Student: A tryptophan lies among the strands of this site, with greasy and charged side chains around it. The target is a DUF1579 domain-containing protein from Flavobacteriaceae.

Target sequence: MTKTIDSRFVGKWKGSDEGKVIPGQINFWMMHRKINGTFEIIFETHYEDGTAEQFFETGNWYVIDDVFYEYRESDEQTDAYQFEFLSPQIIQFIEINSDNENLYIFKDYKLIEN

Starting nanobody: QVQLVESGGGVVQAGGSLRLSCAASGSIAGFSTYAWYRQAPGNVRRLVAAITRDVGVTNYEDSVRGRFTISRDNAENTVSLQMNSLKPEDTAIYYCNVSRPTRGSGSGSESWGQGTQVTVSS

The two are predicted to dock like this:
């Protein structure tokens, strides 16, 4: 299968898990996908007591057969998502789960770049 | 990769106490949450307790609330589970877990220990 770099995903994007993933926290991110197939992401995690902290990740992204793949360098794991462009500035991602469980959906909102 | 080593399991009478410990090593930068899970025979692995690394926010399953206490020592990269008032239904293999935020729901990047057996006899 051939990895492709779909230029529509390139740029700086923001999003959130809306508190639906890890108990007791809500995560926001700023994602920078580059045309060379790399990414940098900053998570800002907010906890129930009002404190927050940042986490950084890097890795690679690519598309195979209309599935979006995101590889993290830190743990060498790859996540896979179906996707839909709701507009050029909004990408909806739908998590692919091997156990056919409930779908998790999140969005990237494009940031204005110079 | 993160490596996790559990200890402190064993056999104990109902009403007794045990303290589990888990030491994390390796590529531990970036994980946000320690957790303990357990799996009784024939059942799925289920969350018991979790604690966030830097802030210390805790979460417990209902059946252990008030009896178990999760704590962490960031200088030693360890998480512990103090288990008091143990019941036969607490019998399970207990697994240490670390996770970090990701964009998906797969609990982010996770690492698991090998598990430690806890057996509570009546």
């Amino acid at each position: 299968m051939t990895k492709t770099i779909d230029s529509r995903f390139v740029g700086k994007w923001k999003g959130s898990d809306e508190g639906k993933v890890i108990p007791g926290q809500i995560n926001f991110w700023m994602m920078h996908r580059k045309i060379n197939g790399t990414f940098e992401i900053i998570f800002e995690t907010h906890y129930e007591d009002g404190t927050a902290e940042q986490f950084f990740e890097t890795g690679n992204w690519y598309v195979i057969d209309d599935v979006f793949y995101e590889y993290r360098e830190s743990d060498e794991q790859t996540d896979a998502y179906q996707f839909e462009f709701l507009s050029p500035q909004i990408i909806q991602f739908i998590e692919i789960n091997s156990d056919n469980e409930n779908l998790y959906i999140f969005k990237d909102y494009k940031l204005i770049e110079n | 990769q993160v490596q996790l080593v559990e200890s402190g399991g064993g056999v104990v009478q109902a009403g007794g106490s045990l303290r589990l410990s888990c030491a994390a090593s390796g590529s531990i930068a970036g994980f946000s949450t320690y957790a303990w899970y357990r799996q009784a025979p024939g059942n799925v692995r289920r969350l018991v307790a979790a604690i966030t690394r830097d802030v210390g926010v805790t979460n417990y399953e209902d059946s252990v609330r008030g009896r178990f206490t999760i704590s962490r020592d960031n200088a030693e990269n360890t998480v512990s589970l103090q288990m008091n008032s143990l019941k036969p239904e607490d019998t399970a293999i207990y697994y240490c877990n670390v996770s970090r935020p990701t964009r998906g729901s797969g609990s982010g990047s996770e690492s698991w220990g090998q598990g430690t057996q806890v057996t509570v006899s009546s």

Tutor: That is the target's W29. Numbering runs sequentially along each chain, not by an antibody scheme. All structures and binding effects here are computed, not measured, and may be mistaken.

Student: The binder's G104, in CDR3, hydrogen-bonds through its backbone to target Y81. What does G104M do?

Tutor: Predicted binding is about the same. Methionine lies against target D79, Y81 and E95, but its neighbours lose contact with target R72 and M31, perhaps cancelling the gain.

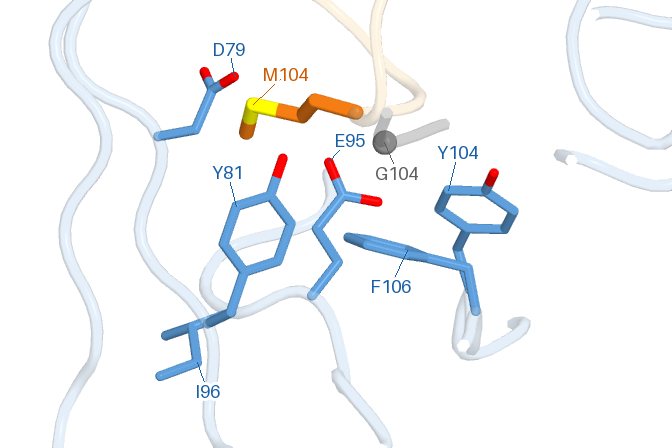
G104M near target D79, Y81 and E95, with the old side chain gray, the new orange and target residues blue. Each close-up shows one of several predicted models, with close polar atoms joined by dashes; the discussion ignores those that don't recur across predictions.

Student: Binder V55, in CDR2, grazes target T51. How about V55F?

Tutor: The prediction holds level. The new residue rests on target E53 and makes a backbone hydrogen bond to it, and binder R53 reaches target F55, without evident benefit.

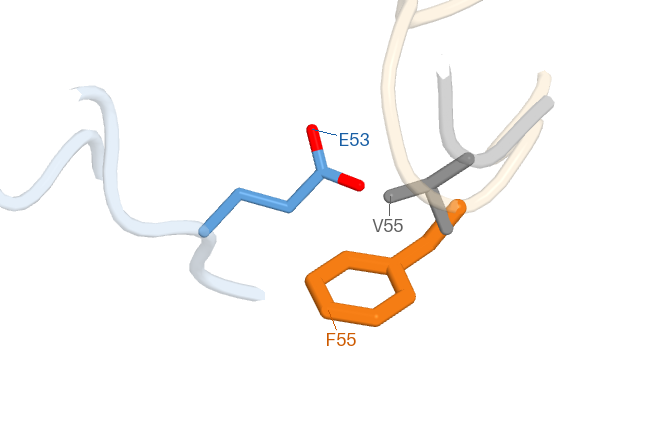
V55F beside target E53, with the old binder overlaid on the new pose.

Student: In CDR3, R103 nestles against target W29, M31, I41, F43 and F106, forming salt bridges with E70 and D108 near the like-charged R33. And R103L?

Tutor: It is an equally good predicted binder. Leucine gives up the salt bridges but keeps most of the greasy contacts and escapes R33, so hydrophobic filling may matter more here than charge.

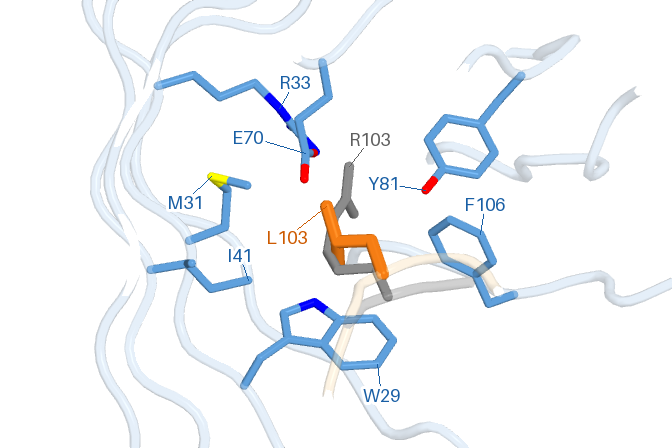
R103L among target W29, M31, I41, E70 and F106.

Student: S32, in CDR1, leans on target F55. What about S32A?

Tutor: Little changes in the prediction. Alanine also meets F55, suggesting the hydroxyl is dispensable here.

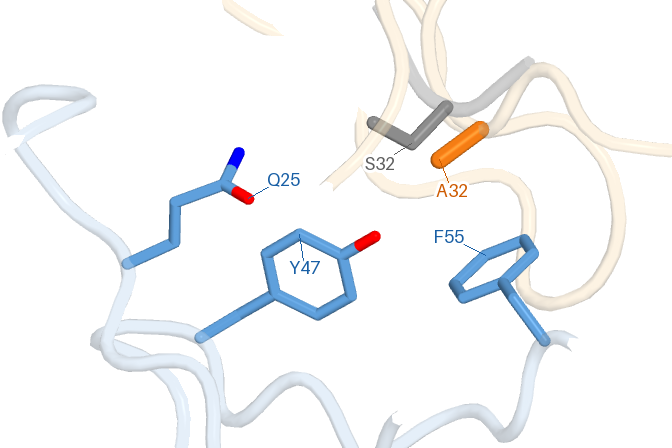
S32A near target Q25, Y47 and F55.

Student: T52Y/R103G replaces a CDR2 threonine touching target Y47, plus the arginine beside target W29. The result?

Tutor: This mutant is a poorer predicted binder, with no reliable placement on the target. Glycine would leave the greasy pocket empty, but the tyrosine could also be responsible.

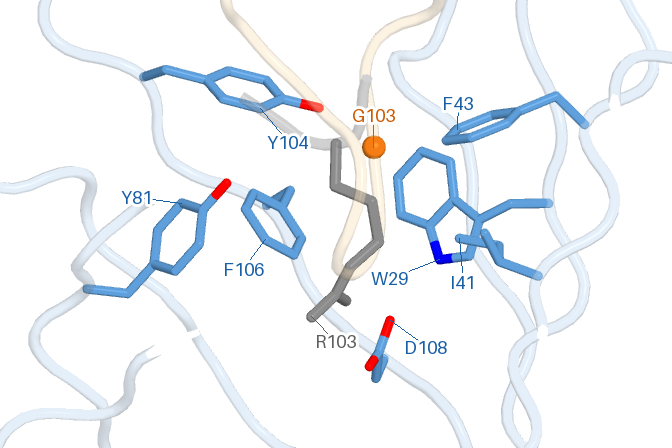
R103G near target W29, I41, F43 and F106.

Student: R100, in CDR3, forms a salt bridge with target E57 and a hydrogen bond with S74. Does R100Q matter?

Tutor: Hardly, in predicted binding. Glutamine hydrogen-bonds to both, so a neutral polar group apparently suffices.

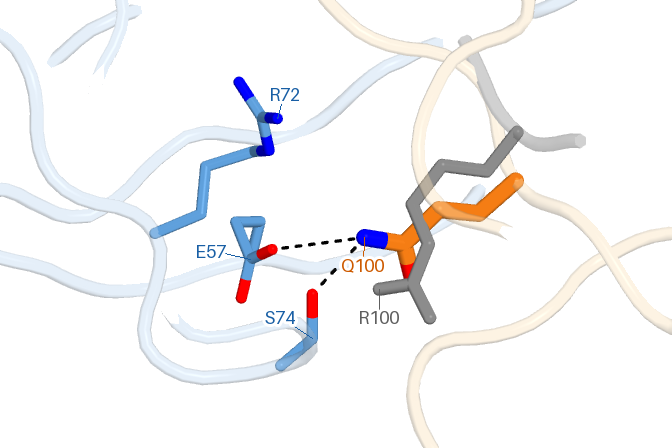
R100Q with target E57, R72 and S74.

Student: T102, in CDR3, rests against target R72. What happens with T102F?

Tutor: It is a comparable predicted binder. The ring meets the same R72, and its extra bulk finds no new partner.

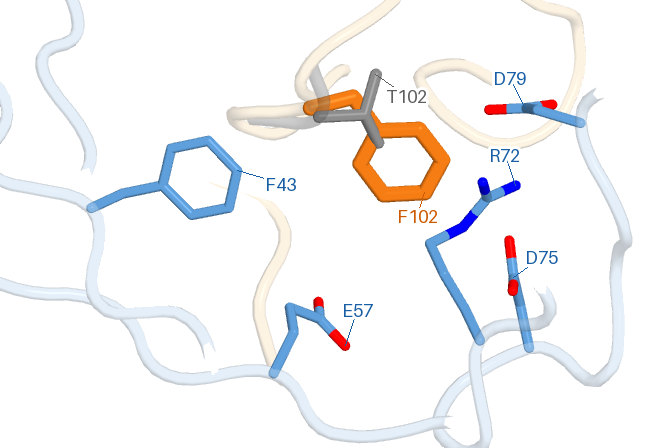
T102F near target F43, E57 and R72.

Student: G30Y/R103F changes a CDR1 glycine with no lasting target contact, and the pocket arginine again. How does it fare?

Tutor: The pair makes a poorer predicted binder, and its pose is uncertain. A rigid ring may fit the pocket less well than leucine or arginine, or CDR1 may need its glycine; the effects cannot be separated.

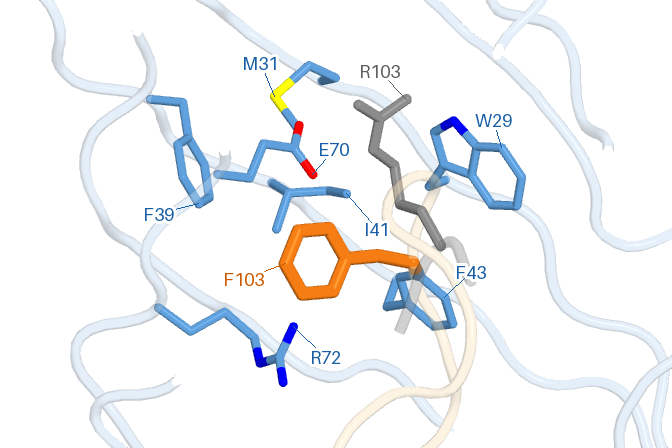
R103F among target W29, M31, I41 and F43.

Student: What about G104L, at the glycine whose backbone bonds to target Y81?

Tutor: It is neither a better nor a poorer predicted binder. Like methionine, leucine covers target D79, Y81 and E95 while contacts with R72 and M31 disappear. The starting nanobody remains the working design.

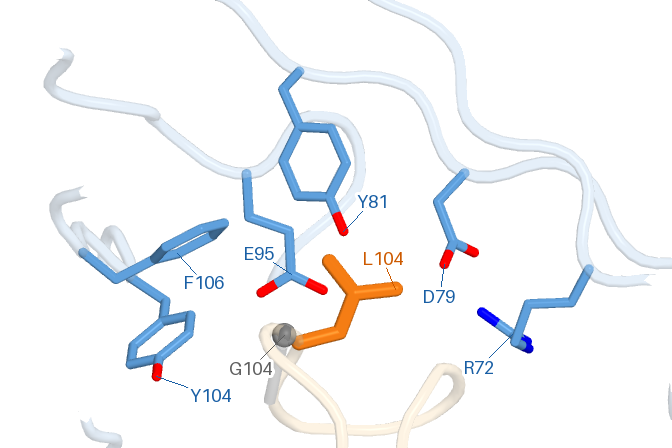
G104L beside target D79, Y81 and E95.

Student: Binder D54, in CDR2, sits close to target E53, another acid. And D54R?

Tutor: That gives a better predicted binder, which becomes the working design. Arginine lies along E53 and hydrogen-bonds to the backbone of target A52, while CDR1 gains contacts with target Q25 and I22. Relief of charge repulsion probably helps.

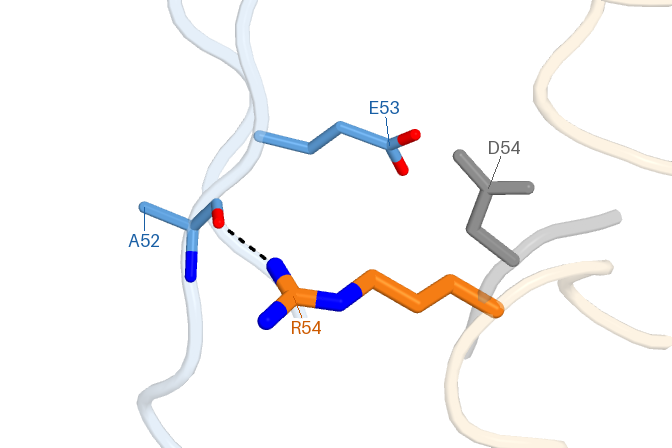
D54R with target A52 and E53.

Student: Binder S99, in CDR3, just brushes target I22. What does S99Q bring?

Tutor: Predicted binding stays level with the working design. Glutamine settles against I22 as binder T33 lets go of it, apparently an even trade.

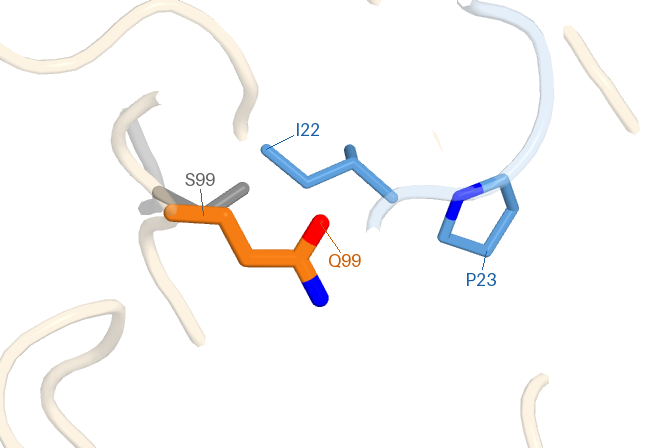
S99Q near target I22 and P23.

Student: G108, in CDR3, skims target R72, D75 and Q77. How about G108D?

Tutor: The mutant is a similar predicted binder. Aspartate finds no stable partner, and binder T102 slips off target R72 at little apparent cost.

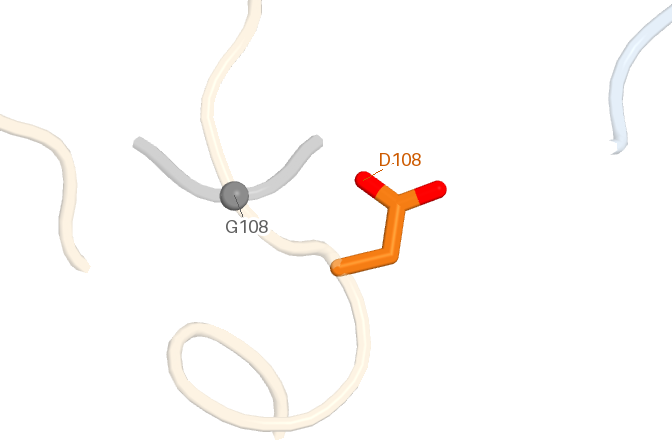
G108D, with the old binder overlaid on the new pose and no target residue near enough to draw.

Student: And G104D, where the glycine backbone meets target Y81?

Tutor: Here the result is a poorer predicted binder. Aspartate hydrogen-bonds to Y81 and touches target Y104 and F106, but brings negative charge close to target D79 and E95. Since methionine and leucine are tolerated, repulsion is likelier than size to be the cause.

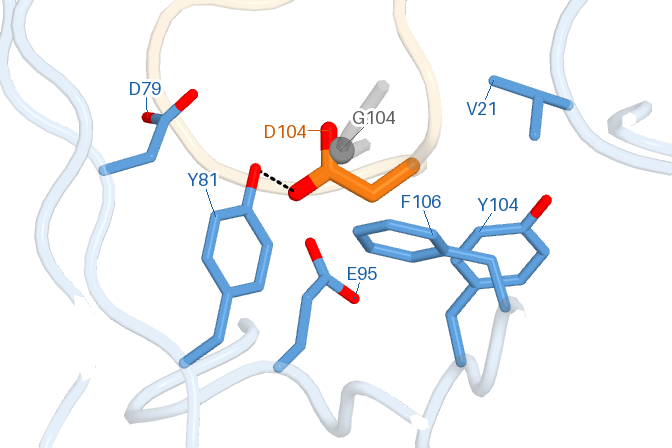
G104D among target D79, Y81, E95 and Y104.

Student: What does T52R do to the CDR2 threonine resting on target Y47?

Tutor: It yields a better predicted binder and is carried forward with D54R. Arginine keeps Y47, forms salt bridges with target D49 and E53, and hydrogen-bonds to T51. Binder R54 now reaches target Q54 and F55, while CDR1 trades Q25 and I22 for the backbone of S74. A long positive side chain seems to suit this acidic edge.

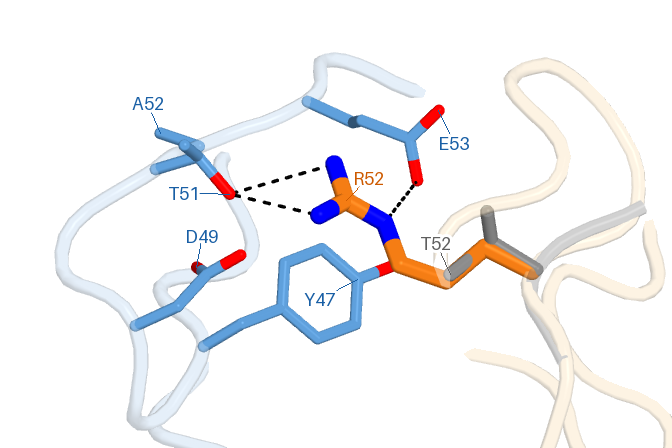
T52R with target Y47, D49, T51 and E53, the old binder overlaid on the new pose.

Student: In the working design's CDR3, T102 only grazes target F43 and R72, and S109 grazes V21 and I22. What about T102A/S109A?

Tutor: Together they make a better predicted binder, and both stay. Neither alanine touches much. Elsewhere, binder Q1, S99 and R100 gain contact with target Q77, I22 and R72 respectively, while binder G106 loses its backbone bond to target E95. The loop may settle differently, but neither replacement can be credited alone.

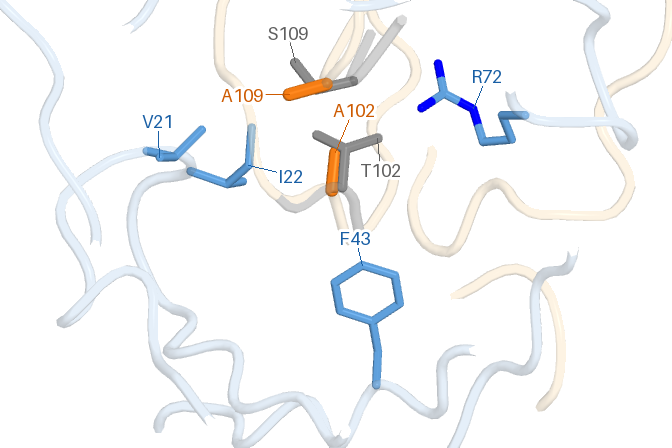
T102A/S109A near target V21, I22, F43 and R72.

Student: Binder G104 still bonds to target Y81 through its backbone. And G104S?

Tutor: This is a better predicted binder and the new working design. Serine itself makes only faint contacts. However, binder R103 switches its backbone hydrogen bond from target Y104 to Y81, and binder S105 and T33 gain bonds to target S98 and Q25. A small neutral side chain may adjust the loop without crowding or repulsion.

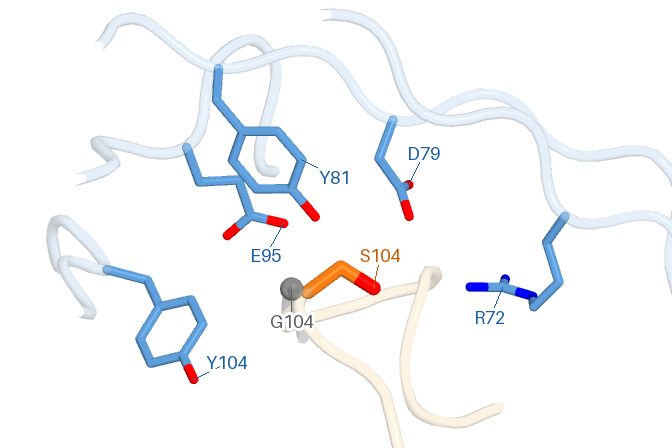
G104S near target R72, D79, Y81 and E95.

Student: Binder S105 touches target V21 and Y104 and hydrogen-bonds to E95, S98 and N100. What does S105I do?

Tutor: It leaves a poorer predicted binder. Isoleucine keeps Y104 and the backbone bond to E95, but has no hydroxyl for the other bonds, which probably explains the drop. Binder S104 gains a bond to E95, while S107 loses one to target D99.

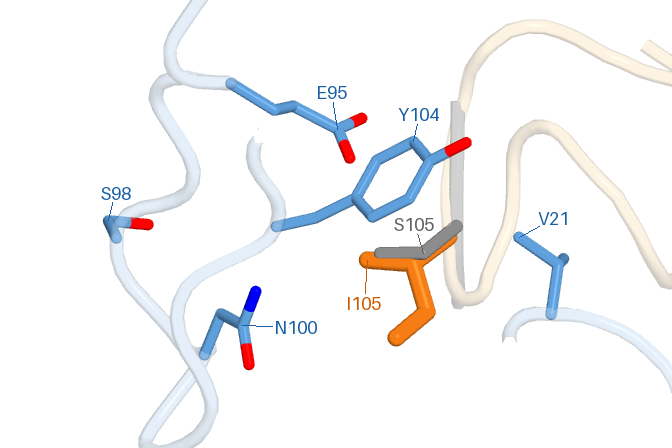
S105I among target V21, E95, S98, N100 and Y104.

Student: Which design comes out best overall?

Tutor: The one carrying T52R/D54R/T102A/G104S/S109A. It is a far better predicted binder than the start, with a confidently modelled interface.

Final sequence: QVQLVESGGGVVQAGGSLRLSCAASGSIAGFSTYAWYRQAPGNVRRLVAAIRRRVGVTNYEDSVRGRFTISRDNAENTVSLQMNSLKPEDTAIYYCNVSRPARSSGSGAESWGQGTQVTVSS

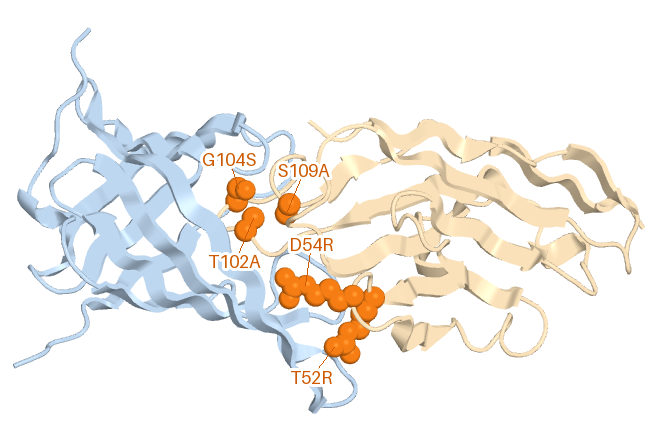
The whole final complex, with the target pale blue, the binder pale orange and side chains differing from the start as orange spheres.

Student: So what does this target want from a binder?

Tutor: The predictions favor a CDR3 that fills the pocket around target W29 from position 103, with arginine or leucine, while binder P101 lies against target F43 and F55. At binder 100 they accept arginine or glutamine facing target E57. They prefer small neutral serines at 104 and 105, the latter bonding to target E95, S98 and N100, and alanines at 102 and 109 as a pair. In CDR2 they favor arginines at 52 and 54, along the acidic edge bearing target D49 and E53.

They disfavor aspartate at binder 54 or 104, beside the target's own acids, and isoleucine at 105. Glycine and phenylalanine at 103 are suspect, though each appears only with another replacement. Extra bulk alone, at 55, 99, 102 or 104, brings no predicted gain.